Interviewer: The target is an SMI1/KNR4 family protein from Oscillospiraceae: MSLFGDIDLTKLFDHDSEYGKSYVFGELTDEMIARAEQTLGYKMPASYIELLKVQNGGMISDEFDESWLTTIYGIGPTADTYNSLEERFENWKEEWEYPDIGIPFGETQSAGHDMYYMDFRSADENGEPRIVRIDNEMDNEVYFVADNLVEFIKLIIANQEIEEKCLD

The starting design is an 88-residue minibinder: FAELMEEVWREVLAAAEAAGLSDGNIAVTYEAYLWYVRNFRKLFQRDTERAKEYRAREGLTKEDHQRAIIAAAKAELLRFVNHLASQQ

Co-folded model of the target and the binder:
């Protein structure tokens, strides 16, 4: 049974952009997942694995442009693959000094000045981390967005400005 | 805004030509540039109270804030140019 229920995840992604193809990778394998977990130091949530098995990364369809999310990272064939989760994780941490609290899975319309994270400082009983937005322009303030990835994707598909709570 | 983004394109195009990108890859780079133009226009139009409070706290003008975000987009576009060149 899908964690996403009746949601058609194929419609979440853009399929027309040549630029967007740089974010899309091939079939997700157990070996790729294990490598990414070792590189990042976080276990890949079941919801993220299910999403990436539908499409392994990509830009978000323009029909959801009110949601702020522009890109979901996929797992590349190597840790150094351009635009892959693993390659971007190191860049956001080292070049932008984003905090190492989880998985930076989502780019926004700000071009990296804020990012969506799976925040592993808080996870539910199924090991699903909460979803936060970290604002690098606001001293890495952390904003609660959703209880888990499934609820986050529902917010994206609703295509409305997302309500957030500053975490402290 | 328009002037800052046009300057970005001139610099990115110059880098693409210097890197020897094909006409097709230059067109893809332009598509990426236009994506940033659309997104930044929306971002700057929003100009939320949160953003205003941040700038006041940090002593930044709105223009300084815009330049920083635009500089990030330029860096991303140059990374993309280098990536395309490495694949040719």
């Amino acid at each position: 049974m899908s964690l996403f229920g009746d949601i058609d995840l194929t419609k979440l992604f853009d399929h027309d952009s040549e630029y967007g193809k740089s974010y899309v990778f091939g079939e997700l394998t157990d070996e790729m997942i294990a490598r990414a977990e070792q590189t990042l130091g976080y276990k890949m949530p079941a919801s993220y694995i299910e999403l990436l098995k539908v499409q392994n990364g990509g830009m978000i369809s323009d029909e959801f442009d009110e949601s702020w999310l522009t890109t979901i990272y996929g797992i590349g064939p190597t840790a150094d693959t351009y635009n892959s989760l693993e390659e971007r994780f190191e860049n956001w941490k080292e070049e932008w000094e984003y905090p190492d609290i989880g998985i930076p899975f989502g780019e926004t319309q700000s071009a990296g000045h804020d990012m969506y994270y799976m925040d592993f400082r808080s996870a539910d009983e199924n090991g699903e981390p909460r979803i936060v937005r970290i604002d690098n322009e606001m001293d890495n303030e952390v904003y609660f967005v959703a209880d888990n990835l499934v609820e986050f994707i529902k917010l994206i598909i609703a295509n409305q400005e997302i309500e957030e709570k500053c975490l402290d | 805004f328009a002037e800052l983004m046009e300057e970005v394109w001139r610099e990115v195009l110059a880098a693409a030509e210097a890197a020897g990108l094909s006409d097709g890859n230059i067109a893809v780079t332009y598509e990426a540039y236009l994506w940033y133009v659309r997104n930044f226009r929306k971002l700057f139009q929003r100009d939320t109270e949160r953003a205003k409070e941040y700038r006041a706290r940090e002593g930044l003008t709105k223009e300084d804030h815009q330049r920083a975000i635009i500089a990030a987009a330029k860096a991303e576009l140059l990374r993309f140019v280098n990536h395309l060149a490495s694949q040719q």

Where do they meet?

Designer: Binder helix 2 runs past the target's Tyr19, Ala111 and Trp68. Helix 3 meets the target loop carrying Glu137 and Met138, and helix 4 faces target Tyr82, Arg88, Trp96 and His113. All structures and outcomes here are computed predictions, not assay results.

Interviewer: Can changing binder Phe80 to Ile be regarded as beneficial?

Designer: No, it is predicted to be detrimental. Phe80 touches target Tyr19 and Tyr82, with a backbone hydrogen bond to the latter. Ile keeps only Tyr19, so spanning both tyrosines probably takes the larger ring.

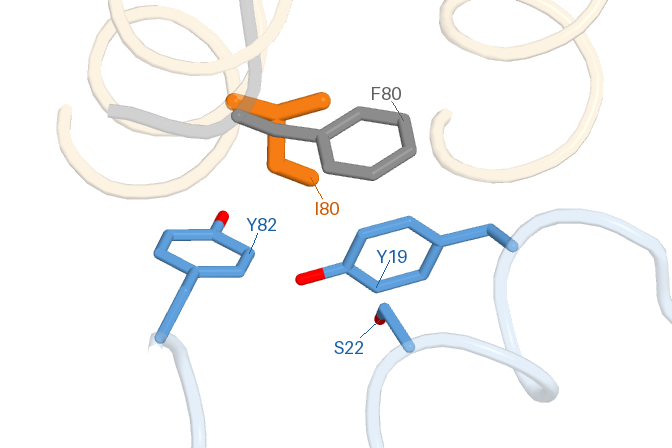
Phe80 to Ile, with the old side chain gray, the new orange, and target Tyr19, Ser22 and Tyr82 blue. Throughout, dashed lines are the polar contacts of just the one model drawn; the text counts only contacts that most of the models share.

Interviewer: Does the Arg46 to Glu mutant outperform the starting design?

Designer: Yes, it is predicted to, and it becomes the reference, the design that further changes build on. Position 46 loses target Trp68, while binder Val28 and Trp35 gain target Tyr19. Glu itself has no lasting partner, so the benefit may be indirect.

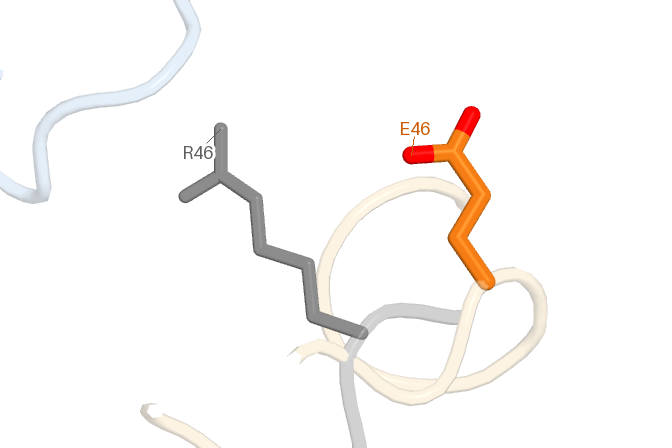
Arg46 to Glu, with the old binder laid onto the new pose.

Interviewer: Is Glu58 to Gln favourable or unfavourable for binding?

Designer: Unfavourable, as modelled. Glu has no steady contact, whereas Gln reaches target Met138, and binder Arg50 gains a salt bridge to target Glu164. These gains don't explain the decline.

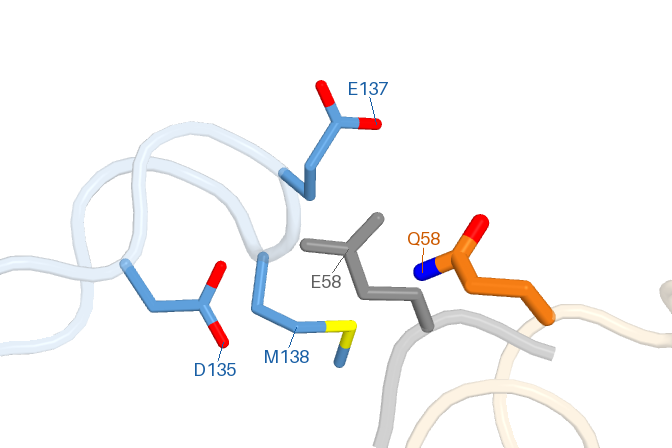
Glu58 to Gln, near target Asp135, Glu137 and Met138.

Interviewer: Do Tyr36 to Phe and Ala51 to Leu make a better binder?

Designer: No, a worse one by prediction. Position 36 only grazes the target either way, and 51 makes no steady contact. Binder Val28 loses target Tyr19, and binder Glu31 a hydrogen bond, but neither change can be blamed alone.

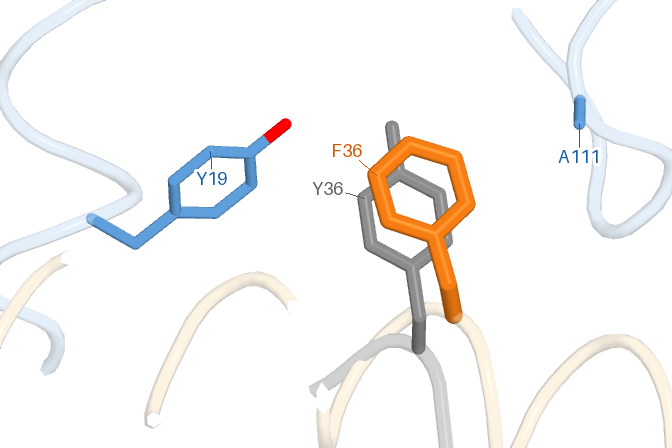
Tyr36 to Phe, beside target Tyr19 and Ala111.

Interviewer: Is Ala32 to Ile beneficial for engaging the target?

Designer: No, it is predicted to be strongly detrimental. Both residues touch target Tyr19, but with Ile, binder Val28 loses target Glu18 and Tyr19, and binder Glu31 its hydrogen bond to target Ser17. The branched side chain probably crowds a close fit.

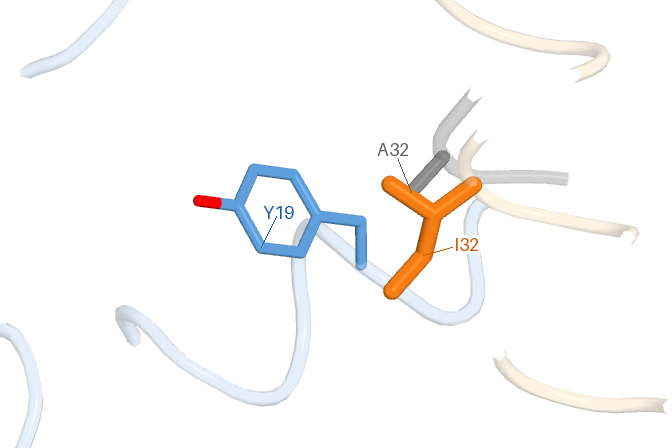
Ala32 to Ile, beside target Tyr19.

Interviewer: Does a mutant combining Glu58 to Gln with Glu76 to Asp outperform the reference?

Designer: No, it is expected to underperform. The shorter Asp keeps the salt bridge to target Arg88 and hydrogen-bonds to target Tyr19, which loses binder Val28 and Trp35. Gln58 touches target Glu137 and Met138. Since Gln58 is unfavourable alone, Asp's own effect is unclear.

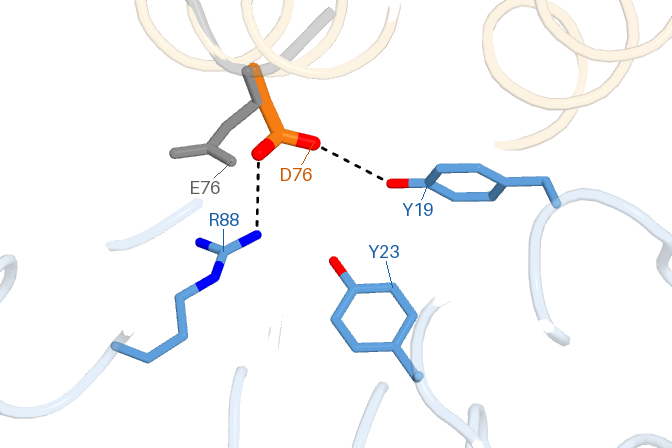
Glu76 to Asp, with target Tyr19, Tyr23 and Arg88.

Interviewer: Is Arg50 to Leu with Tyr54 to Arg favourable or unfavourable?

Designer: Neither; the prediction looks neutral, so the reference stays. Leu removes a positive charge near target Arg133 but only brushes target Trp68. Arg54 trades contact with target Glu137 for salt bridges to Asp114 and Asp135, yet also approaches Arg133. Gains and costs may cancel.

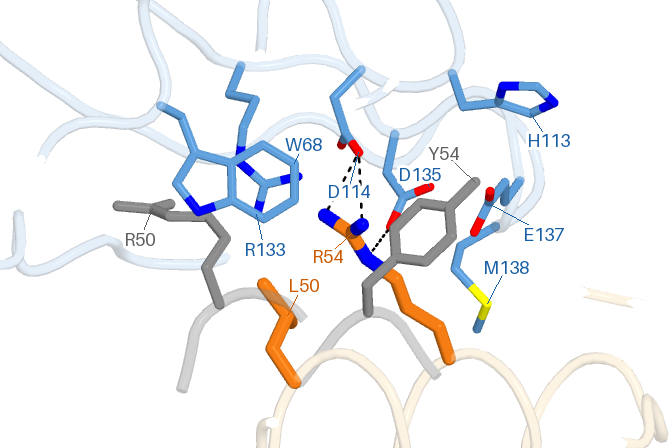
Arg50 to Leu and Tyr54 to Arg, with target Trp68, Asp114, Arg133 and Asp135.

Interviewer: Does Glu31 to Phe make this a better binder?

Designer: No, a far worse one, as computed. Glu31 hydrogen-bonds to target Ser17 and the backbone of Glu18 and Tyr19, where a helix begins and a carboxylate is typically welcome. Phe merely rests against Glu18, and losing those bonds is the likely cost.

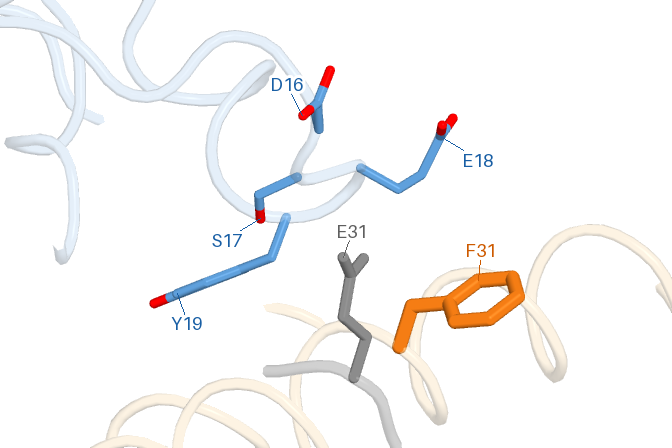
Glu31 to Phe, beside target Asp16, Ser17, Glu18 and Tyr19.

Interviewer: Can Val28 to His be considered beneficial?

Designer: No, it is modelled as detrimental. His keeps target Glu18 but loses Tyr19, and binder Glu31 loses its bonds to target Ser17 and Tyr19. Despite new contacts elsewhere, a compact, nonpolar side chain seems to fit better.

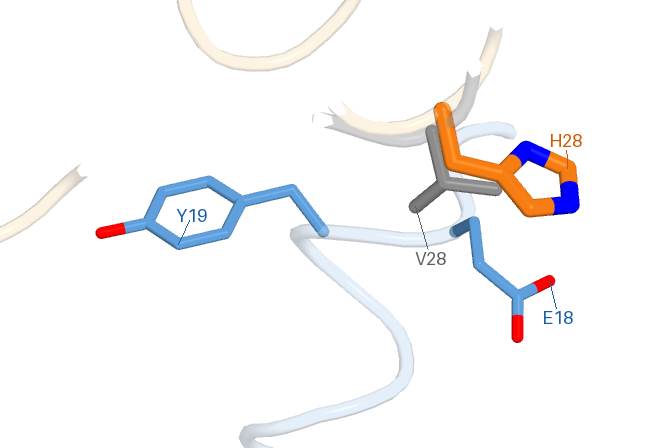
Val28 to His, beside target Glu18 and Tyr19.

Interviewer: Does the mutant with Glu46 to Arg and Ala68 to Ile outperform the reference?

Designer: Yes, in predicted binding, and both changes carry forward. The restored Arg46 touches target Trp68, pairs with Glu66 and bonds to the Asp65 backbone. Binder Arg50 and Arg57 also gain salt bridges. This mutant differs from the start only by Ile68, which suggests that residue helps. Yet Ile, like Ala, only skims target His113, so its contacts don't show how.

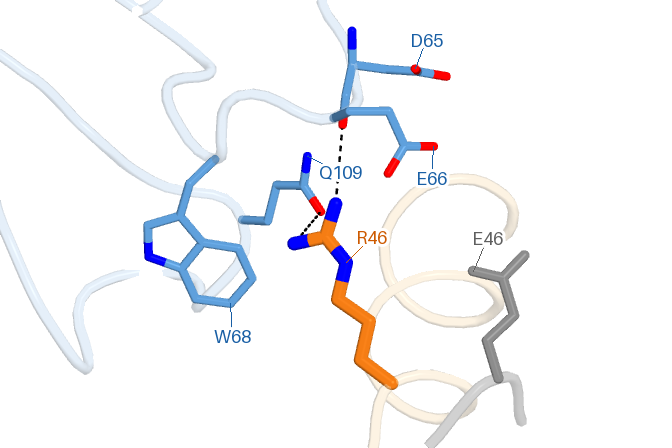
Glu46 to Arg near target Asp65, Glu66 and Trp68, with the old binder laid onto the new pose.

Interviewer: Is Glu76 to Trp with His83 to Met favourable or unfavourable?

Designer: Unfavourable, by prediction. Trp lies against target Arg88, Trp92 and Trp96 but gives up the Arg88 salt bridge, while Met, like His, touches target Tyr82. The charge pair may matter more than added surface, though the two changes aren't separated.

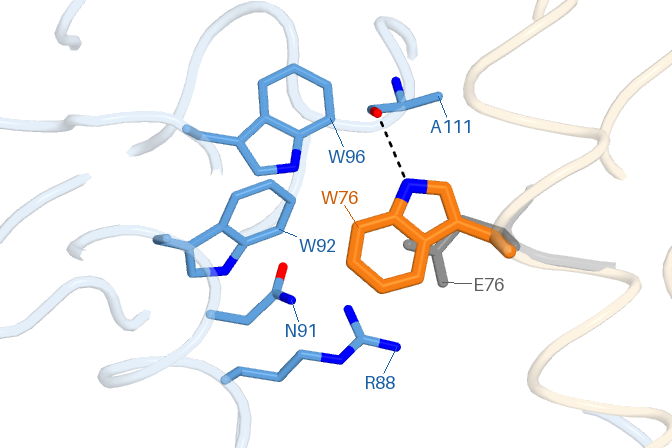
Glu76 to Trp, among target Arg88, Trp92, Trp96 and Ala111.

Interviewer: Do Ala72 to Arg and Arg79 to Tyr improve the binder?

Designer: No, its predicted binding is far worse. Arg72 keeps target Trp96 and adds hydrogen bonds to Gly112, His113 and Asn136. Tyr79 loses the bond to target Asn83, and the salt bridge to target Glu87 becomes a hydrogen bond. Bulk at 72, lost charge at 79, or both could be responsible.

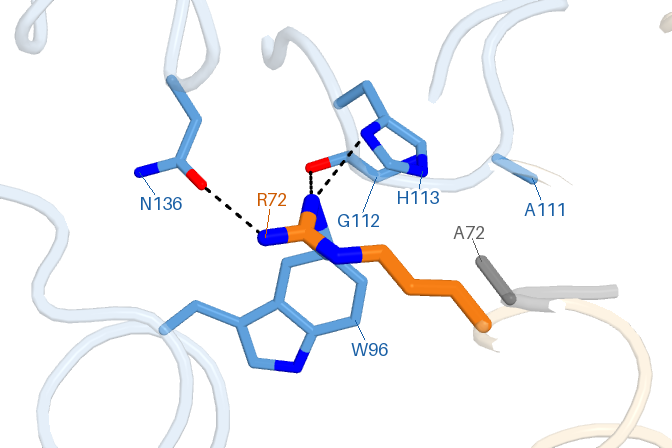
Ala72 to Arg, with target Trp96, Gly112, His113 and Asn136.

Interviewer: Can Arg50 to Val be regarded as beneficial?

Designer: No, it is computed to be inconsequential and isn't kept. Val gives up a salt bridge to target Asp135 but escapes the like charge of target Arg133, plausibly an even trade.

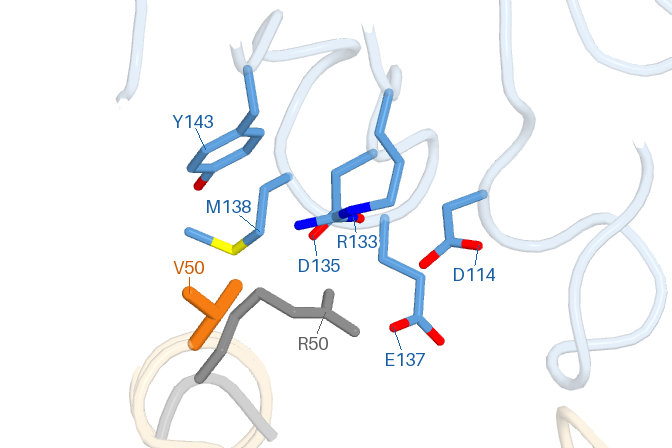
Arg50 to Val, near target Arg133, Asp135, Met138 and Tyr143.

Interviewer: Does the mutant with Lys42 to Arg and Tyr54 to Arg outperform the reference?

Designer: No, they are predicted to perform alike, and the reference stands. Arg42 preserves the salt bridge to target Asp65. Arg54 still touches target Glu137 and Met138, adding a salt bridge to the former. Both seem largely to fill the old roles.

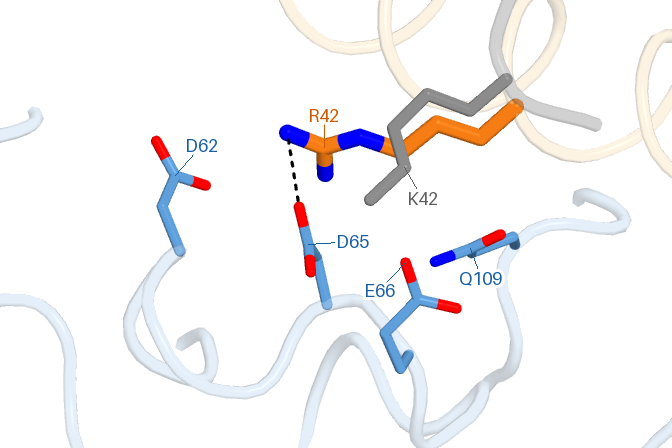
Lys42 to Arg, near target Asp62, Asp65, Glu66 and Gln109.

Interviewer: Is Ala72 to Ser favourable or unfavourable?

Designer: Favourable, as modelled, and it is kept. Ser stays against target Trp96 and adds a hydrogen bond to target His113, while binder Trp35 regains target Tyr19. The hydroxyl probably helps by supplying a polar partner with little bulk.

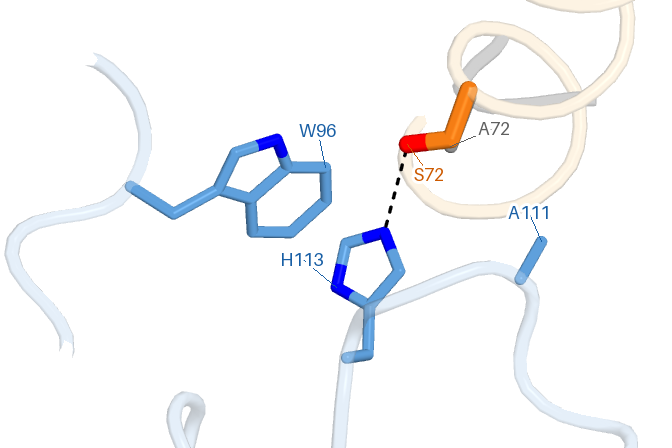
Ala72 to Ser, beside target Trp96, Ala111 and His113.

Interviewer: Which design ranks best overall?

Designer: The one carrying Ala68 to Ile and Ala72 to Ser, predicted to bind far better than the start: FAELMEEVWREVLAAAEAAGLSDGNIAVTYEAYLWYVRNFRKLFQRDTERAKEYRAREGLTKEDHQRIIIASAKAELLRFVNHLASQQ

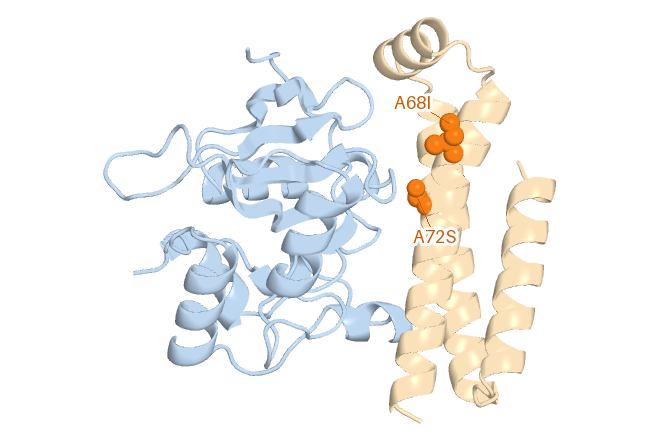
The final complex, target pale blue and binder pale orange, with Ile68 and Ser72 as orange spheres.

Interviewer: What does this target want from a binder?

Designer: Around target Ser17 to Tyr19, the predictions favour a compact Val28, a hydrogen-bonding Glu31 and a small Ala32, with Trp35 alongside. On binder helix 4, they favour aromatic Phe80 against the target tyrosines, small polar Ser72 by target His113, and apparently Ile68. Binder Glu76 and Arg79 seem worth keeping opposite target Arg88 and Glu87, though that evidence comes from paired changes. Binder positions 42, 50 and 54 look more tolerant. The predictions argue against bulk at 28 or 32, Phe at 31, Gln at 58 and Ile at 80, and extra contacts alone don't ensure a better design.